The starting design was a nanobody set against an HTH MerR-type domain-containing protein from the Terrabacteria group, meeting a mostly helical surface with its CDR2 and CDR3 loops and part of its framework.

Target sequence: MYIKEVSKLYGVKEETLRYYEKIGMIPPVHRTESGIRDYSKEDLGWVENALCMRRAGMPVSAIAEYVQLTMQGDETLKERLNLLMDQKRNLENERAQLDAMITRISGKIDYFRKKMETRL

Starting nanobody: EVQLVESGGGLVQPGGSLRLSCAASDYTLSFFSVGWYRQAPGKGREFVAAISFLGGTAYADSVKGRFTISRDNSKNTVYLQMNSLRAEDTAVYYCAAWSLGPFGRDYWGQGTQVTVSS

In silico complex, binder last:
């Protein structure tokens, strides 16, 4: 898949995709014999990893560190696991906060519905 | 192991239409990006269309305006609507899914044959 299609698939500018590779948020992308970027499924998986981690609030430097640890091989498995567990915990905390806010709003909705019913 | 199953292939005349389906058992496709690839005899697999886990779509230039990828989460199915079919569209069509980052296995279907012939 060429960079134009990848850009459309994820709603990300081509310049941003090149930047991700340049700063190490994704590993070097597979290339054709003529040197044109030809994103494999593995390369797309890395693009999705970068996008997901950015949306979850991970700094660019932390994502690049994760990629570098992965490129070093199995000796860094524990370090990579810890980075992912920390990110999962952060997401779980954000979900819990959203759930709490939904509960508060639901209580207000129930109060007003009951108040409207008693005025009938 | 989760298996992808393609269906809807067949023989069609030039200018005709087909709709391919990609389904998974015990596997929620809406959590994954899904792509269609094709392989003509003696050639490598080429990208046709994809729908991301974010709902964005992309198409190869050779199929733009003729093919449409879609997802029906209630049926856990991804479709490829192929219109205005040409002889050069003749290939085995593969459905594939990929996960976030390098942890995902390549999930491929077994393929479905599409033949465009007068």
């Amino acid at each position: 898949m060429y960079i134009k299609e990848v850009s459309k698939l994820y709603g990300v500018k081509e310049e941003t995709l090149r930047y991700y590779e340049k700063i190490g948020m994704i590993p070097p992308v597979h290339r054709t014999e003529s040197g044109i970027r030809d994103y494999s499924k593995e390369d797309l998986g890395w693009v999705e990893n970068a996008l997901c981690m950015r949306r979850a609030g991970m700094p660019v430097s932390a994502i690049a560190e994760y990629v570098q640890l992965t490129m070093q091989g199995d000796e860094t498995l524990k370090e990579r696991l810890n980075l992912l567990m920390d990110q999962k915990r952060n997401l779980e905390n954000e979900r819990a906060q959203l759930d709490a806010m939904i509960t508060r709003i639901s209580g207000k909705i129930d109060y007003f519905r009951k108040k409207m019913e008693t005025r009938l | 192991e989760v298996q992808l199953v393609e269906s809807g292939g067949g023989l069609v005349q030039p200018g005709g239409s087909l709709r391919l389906s990609c389904a998974a058992s015990d596997y929620t496709l809406s959590f994954f990006s899904v792509g269609w690839y094709r392989q003509a005899p003696g050639k490598g697999r080429e990208f046709v269309a994809a729908i991301s886990f974010l709902g964005g779509t992309a198409y190869a230039d050779s199929v733009k305006g003729r093919f449409t990828i879609s997802r029906d989460n209630s049926k856990n199915t991804v479709y490829l609507q192929m219109n205005s079919l040409r002889a050069e569209d003749t290939a085995v069509y593969y459905c594939a899914a990929w996960s976030l980052g390098p942890f995902g296995r390549d999930y491929w279907g077994q393929g479905t044959q599409v033949t465009v012939s007068s």

Residues are numbered sequentially along each chain, not by an antibody scheme. All structures were predicted, and each change was judged from the modelled interface, with nothing measured.

The binder's CDR2 lay over the target's Glu5, Leu9 and Tyr10, while CDR3 covered the target's Lys41 through Cys52. Ser33 in CDR1 and Trp98 in CDR3 both hydrogen-bonded to the target's Glu48. Each variant was built on the best design so far, called the reference, and compared with it.

The first variant was Ala58→Asn + Pro102→Phe. Ala58 in CDR2 had rested on the target's Glu5 and Leu9, and Pro102 in CDR3 on its Trp46. Predicted binding was much weaker, and no reliable pose emerged. Either a polar group beside leucine or the loss of proline's rigidity could have been responsible.

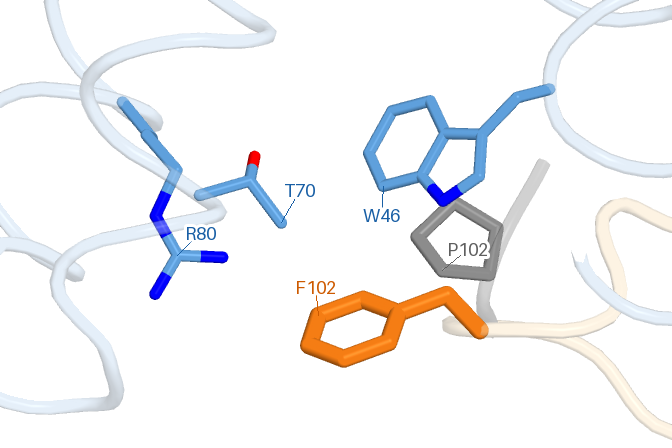
Pro102→Phe near the target's Trp46, Thr70 and Arg80, with the old side chain gray, the new one orange and target residues blue. Throughout, dashed lines are the polar contacts of just the one model drawn; a bond that most other predictions lack is treated as absent in the text.

Phe53→Tyr added a hydroxyl to a CDR2 ring that lay against the target's Glu48. The predicted effect was positive, and this became the reference. Tyrosine kept that contact, although binder Ser52 lost a hydrogen bond and Lys64 a salt bridge. A hydroxyl may suit these polar surroundings, but the contacts did not clearly explain the gain.

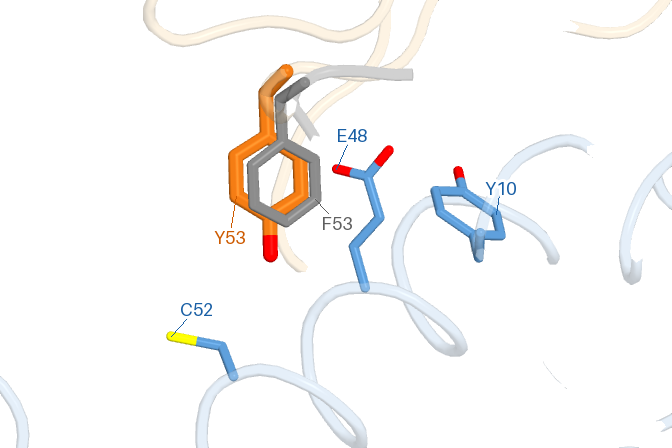
Phe53→Tyr with the target's Tyr10, Glu48 and Cys52.

Ser33→Gln + Gly56→Arg replaced the serine bonded to the target's Glu48 and a CDR2 glycine that grazed its Leu9. This was a far poorer predicted binder, which could not be placed with confidence. Both replacements lengthened very small residues, so crowding was plausible at either site.

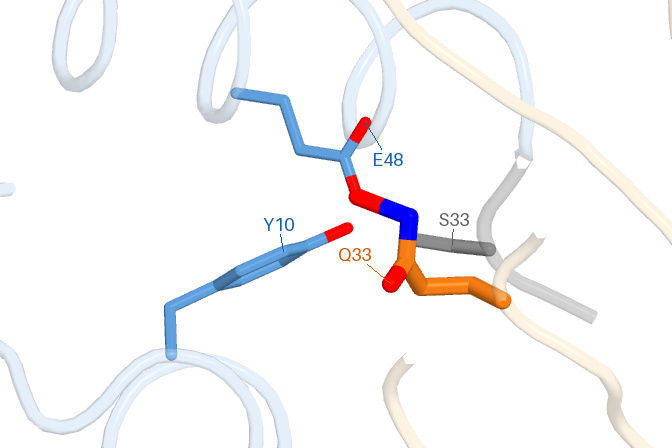
Ser33→Gln beside the target's Tyr10 and Glu48.

Ala50→Met + Thr57→Tyr altered two CDR2 positions. Ala50 had sat on the target's Leu9, and Thr57 had only skimmed its Lys8 and Leu9. The pair was expected to hurt. Methionine still met Leu9 and tyrosine made little contact, while binder Trp98 lost a hydrogen bond it had in the reference to the target's Tyr10. The added bulk may have shifted the binder.

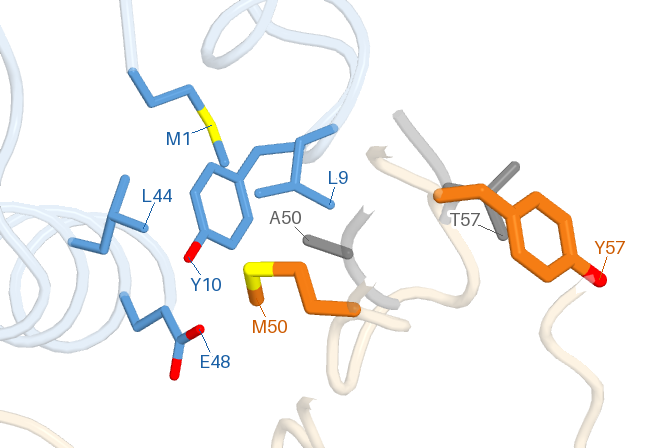
Ala50→Met + Thr57→Tyr with the target's Met1, Leu9, Tyr10, Leu44 and Glu48.

Ala58→Val enlarged a side chain that in the reference nestled among the target's Glu5, Lys8 and Leu9. Predicted binding was weaker. Valine reached the target's Met1 but left Lys8, and the binder's Phe47 and Ala96 came away from the target's Glu5 and Lys41. Even a small branched side chain seemed to disturb the fit.

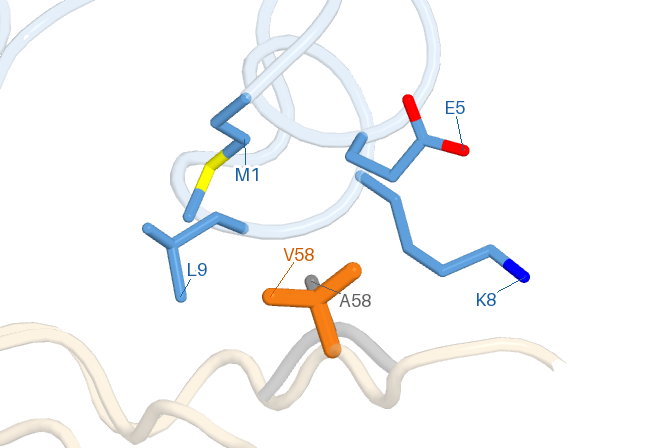
Ala58→Val among the target's Met1, Glu5, Lys8 and Leu9.

Ser33→Lys put a positive charge where serine had hydrogen-bonded to the target's Glu48. The predicted effect was strongly negative, leaving no trustworthy pose. An opposite charge helps only if it fits, and this result, like the glutamine variant, suggested room for just a short side chain.

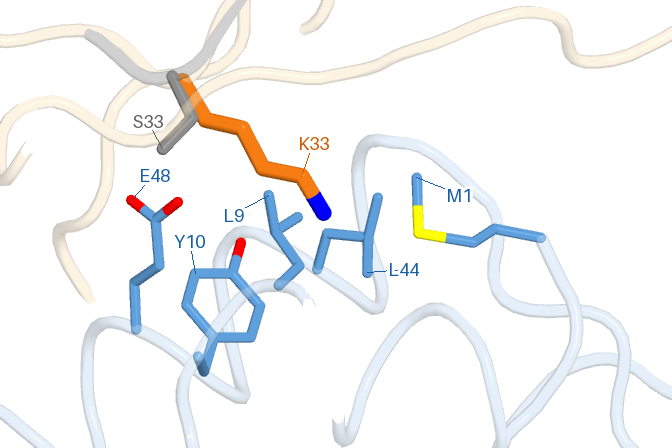
Ser33→Lys, overlaid on the reference pose, with the target's Met1, Leu9, Tyr10, Leu44 and Glu48.

In Ala50→Leu + Ser52→Ile, both original CDR2 residues had touched the target's Leu9, and Ser52 its Tyr10 as well. Predicted binding was far weaker, with no dependable placement. Larger hydrophobic groups would seem to suit leucine and tyrosine, but the small originals may already have filled the space.

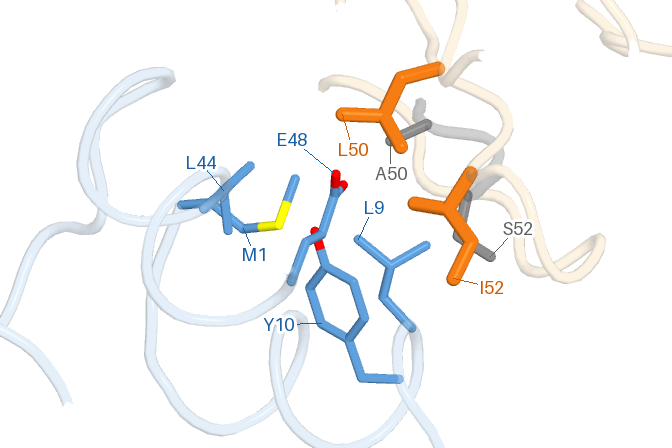
Ala50→Leu + Ser52→Ile near the target's Met1, Leu9, Tyr10, Leu44 and Glu48.

Leu100→Ala + Tyr107→Arg changed CDR3, where Leu100 had lain across the target's Glu48, Asn49 and Cys52 and Tyr107 had brushed its Lys41. The variant was a better predicted binder, and both replacements were carried forward. Alanine kept Glu48 and Asn49, arginine stayed marginal, and framework Asp61 gained a salt bridge to the target's Lys4. Trimming the leucine may have let the loop settle, though neither replacement was tested alone.

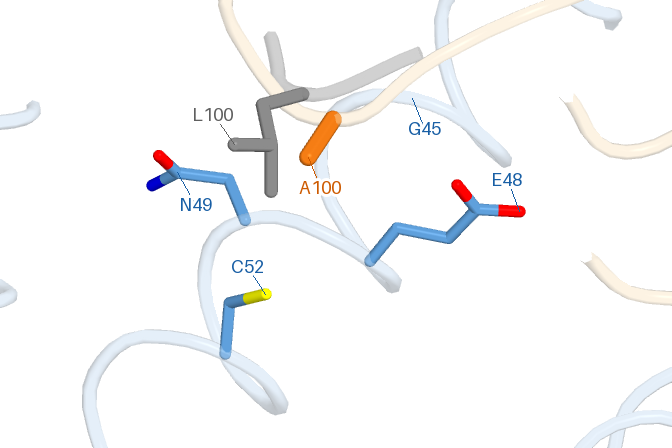
Leu100→Ala against the target's Gly45, Glu48, Asn49 and Cys52.

Ala50→Tyr + Ser52→Phe + Ser99→His introduced rings at the two positions over the target's Leu9 and at a CDR3 serine lightly touching its Gly45 and Glu48. These were expected to hurt greatly, and no convincing complex formed in the prediction. Crowding over Leu9 again seemed likely, although the histidine could have contributed.

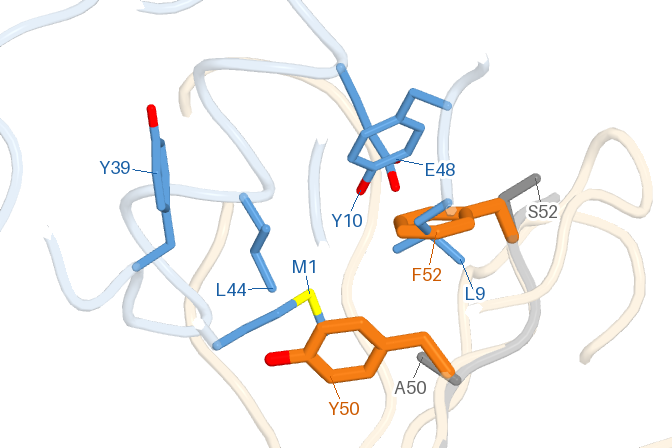
Ala50→Tyr + Ser52→Phe, overlaid on the reference pose, with the target's Met1, Leu9, Tyr10, Tyr39, Leu44 and Glu48.

Next came Gly56→Phe + Trp98→Tyr. Gly56 had made little contact, whereas Trp98 had lain against the target's Met1, Lys41 and Leu44 and hydrogen-bonded to its Tyr10 and Glu48. The result was a poorer predicted binder. Phenylalanine gained contact with the target's Leu9 and Tyr10, and Tyr98 preserved the packing but neither hydrogen bond. Those bonds, along with the lost salt bridge from binder Asp61, may have outweighed the added surface.

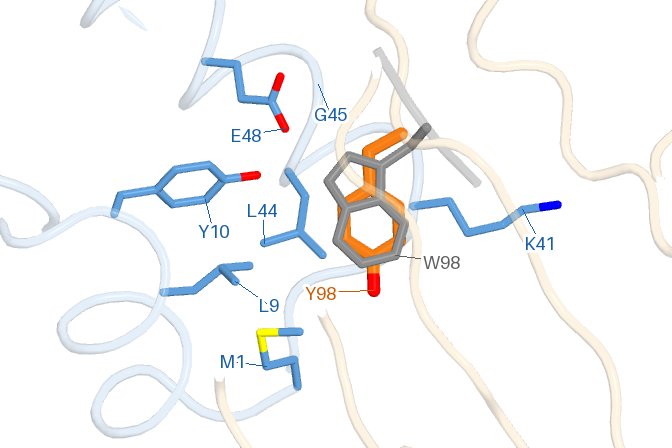
Trp98→Tyr with the target's Met1, Leu9, Tyr10, Lys41, Leu44, Gly45 and Glu48.

Trp98→Met + Ala100→Asn replaced the same tryptophan, together with the alanine on the target's Glu48 and Asn49. Predicted binding was much weaker. Methionine retained only the target's Leu44, and asparagine only its Asn49. Methionine offers neither a broad ring nor a hydrogen-bond donor, which probably accounted for part of the loss.

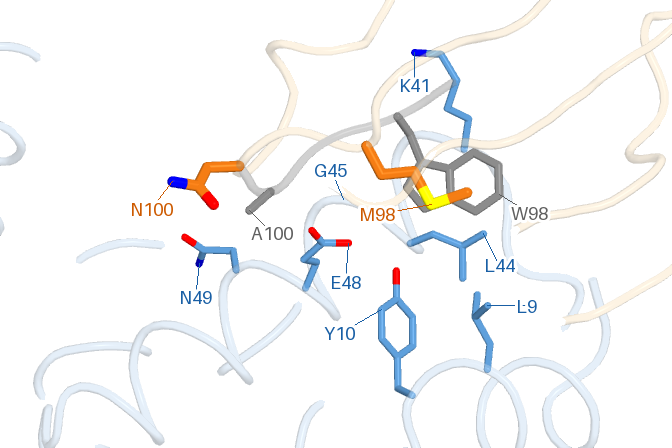
Trp98→Met + Ala100→Asn with the target's Leu9, Tyr10, Lys41, Leu44, Gly45, Glu48 and Asn49.

Ser52→Arg + Arg107→Lys changed the serine against the target's Leu9 and Tyr10 and an arginine at the fringe of its Lys41. The predicted effect was sharply negative, and the pose became uncertain. Since position 107 kept its charge and had made little contact, the long arginine at 52 was the likelier cause.

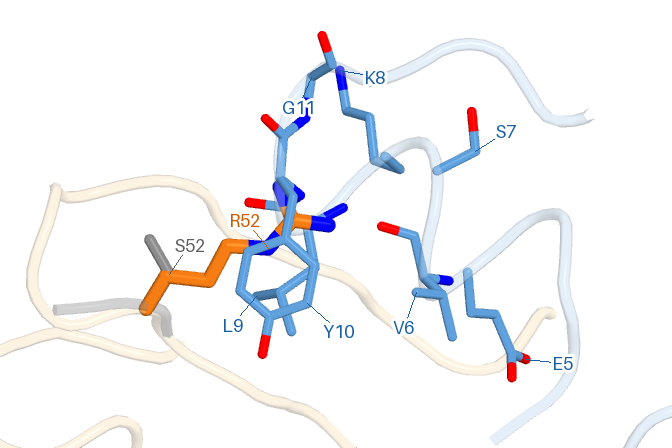
Ser52→Arg, overlaid on the reference pose, beside the target's Glu5 through Gly11.

Ala58→Asn was then tried alone, at the site among the target's Glu5, Lys8 and Leu9. It gave a far poorer predicted binder with no credible pose, so it might also have been enough to sink the first variant. Taken with valine, it suggested a tight site where extra size was costly and a polar amide more so.

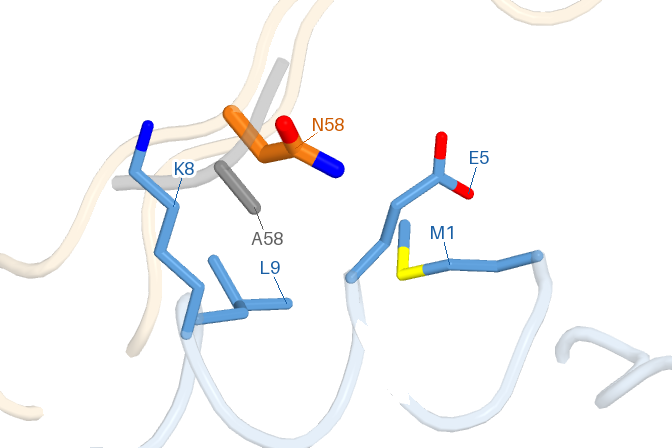
Ala58→Asn among the target's Met1, Glu5, Lys8 and Leu9.

Asp106→Ser removed a CDR3 charge that had formed a salt bridge with the target's Lys41 at the start but only grazed it in the reference. This was expected to help, and it became the new reference. Residue 106 now made a hydrogen bond to Lys41 involving backbone atoms, and binder Arg105 met the target's Glu42. Removing an acid near that glutamate may have eased repulsion.

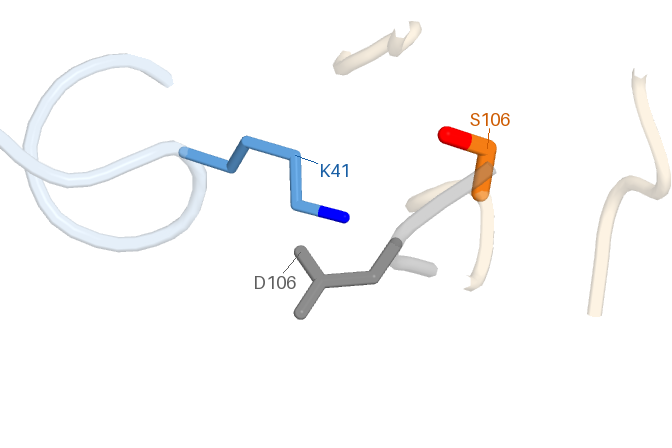
Asp106→Ser beside the target's Lys41.

Ser99→Asn + Gly104→Ile involved the serine skimming the target's Gly45 and Glu48 and a CDR3 glycine with no consistent contact. Predicted binding was essentially unchanged, and the reference stayed. Asparagine remained peripheral and isoleucine found no stable partner, so neither seemed to add to the interface.

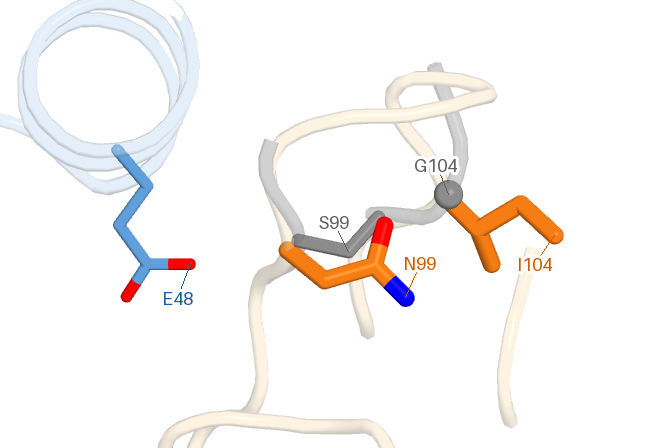
Ser99→Asn + Gly104→Ile with the target's Glu48.

Ala58→Phe + Trp98→Arg replaced the alanine beside the target's Glu5, Lys8 and Leu9 and the tryptophan bonded to its Tyr10 and Glu48. The predicted effect was heavily negative, with no well-defined pose. Either could have done it, since phenylalanine enlarged a seemingly tight position and arginine brought positive charge near the target's Lys41 in place of the ring.

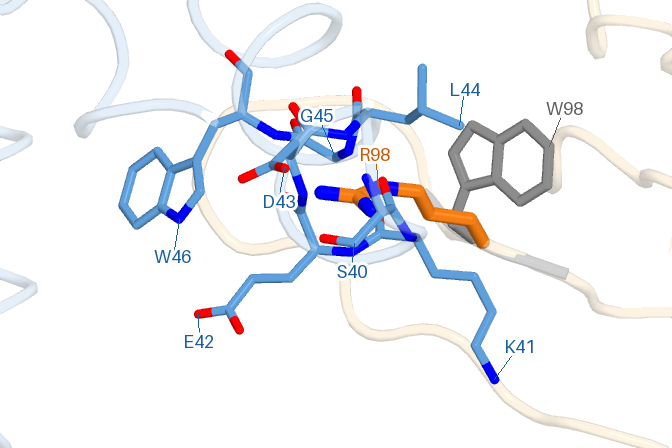
Trp98→Arg, overlaid on the reference pose, with the target's Ser40 through Trp46.

Phe103→Pro + Gly104→Ile + Arg107→Tyr reworked CDR3. Phe103 had by then only brushed the target's Arg80, Gly104 had no regular partner, and Arg107 grazed the target's Lys41. Predicted binding was stronger, and all three were kept. Isoleucine now lay on the target's Glu42, Gly45 and Trp46, while Pro103 made no lasting contact and Tyr107 stayed marginal. Binder Ser106 traded its hydrogen bond to the target's Lys41 for one to Glu42. Because the same isoleucine had found no partner earlier, proline may have reshaped the loop to present it, though no variant isolated this.

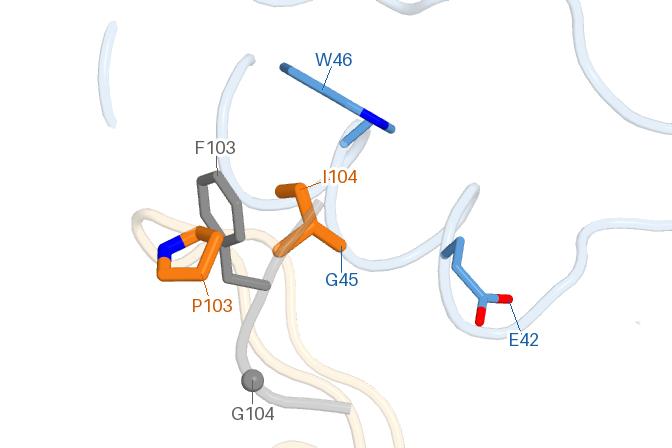
Phe103→Pro + Gly104→Ile, with the old binder overlaid on the new pose, beside the target's Glu42, Gly45 and Trp46.

Thr57→Glu placed an acid at the CDR2 position that skimmed the target's Lys8 and Leu9. The predicted effect was neutral, and the replacement was not kept. Glutamate formed no salt bridge with the lysine, probably being too peripheral, and binder Ser106 lost its bond to the target's Glu42.

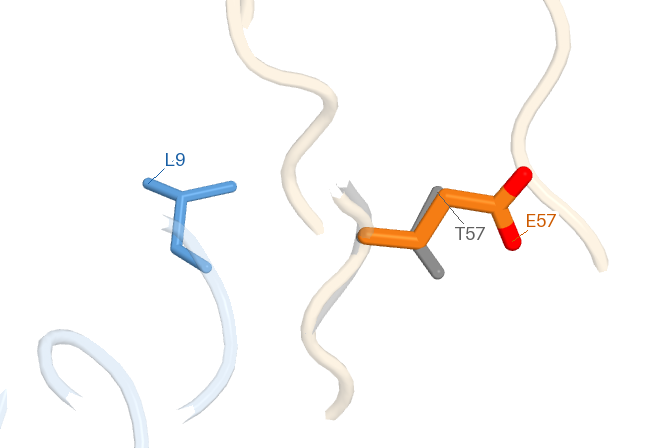
Thr57→Glu near the target's Leu9.

The best design overall carried Phe53→Tyr + Leu100→Ala + Phe103→Pro + Gly104→Ile + Asp106→Ser, with position 107 back at its original tyrosine. It was a far better predicted binder than the start, and its interface was modelled with confidence.

Final nanobody: EVQLVESGGGLVQPGGSLRLSCAASDYTLSFFSVGWYRQAPGKGREFVAAISYLGGTAYADSVKGRFTISRDNSKNTVYLQMNSLRAEDTAVYYCAAWSAGPPIRSYWGQGTQVTVSS

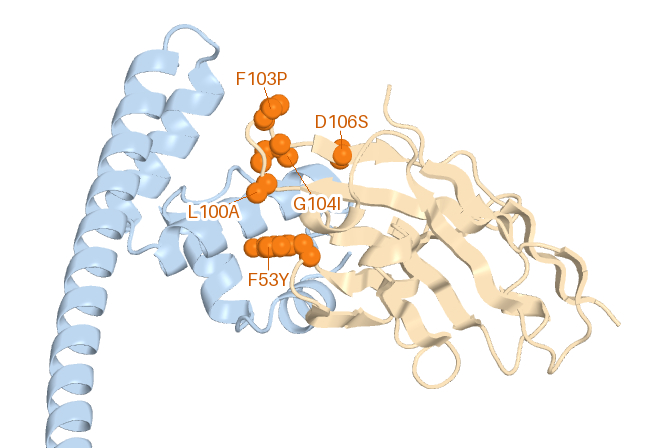
The final complex, with the target pale blue, the binder pale orange and the side chains that differ from the start as orange spheres.

Against this target, the predictions favored small binder residues around the target's Leu9, namely Ala50, Ser52 and Ala58, and a short hydrogen-bonding Ser33 facing its Glu48. They favored tryptophan at 98, which combined packing on the target's Met1, Lys41 and Leu44 with hydrogen bonds to its Tyr10 and Glu48. In the framework, Phe47 and Trp108 rested on the target's Met1 and Lys41 respectively, and Asp61 paired with its Lys4.

Predicted gains came with tyrosine at 53, uncharged serine at 106 and, as parts of combined changes, alanine at 100 and a Pro103–Ile104 segment that set a hydrophobic side chain on the target's Gly45 and Trp46. The predictions argued against enlarging binder positions 33, 50, 52 or 58 and against giving up Trp98, although only 33 and 58 were tested singly. They also gave no support to adding a charge simply because an opposite one lay nearby.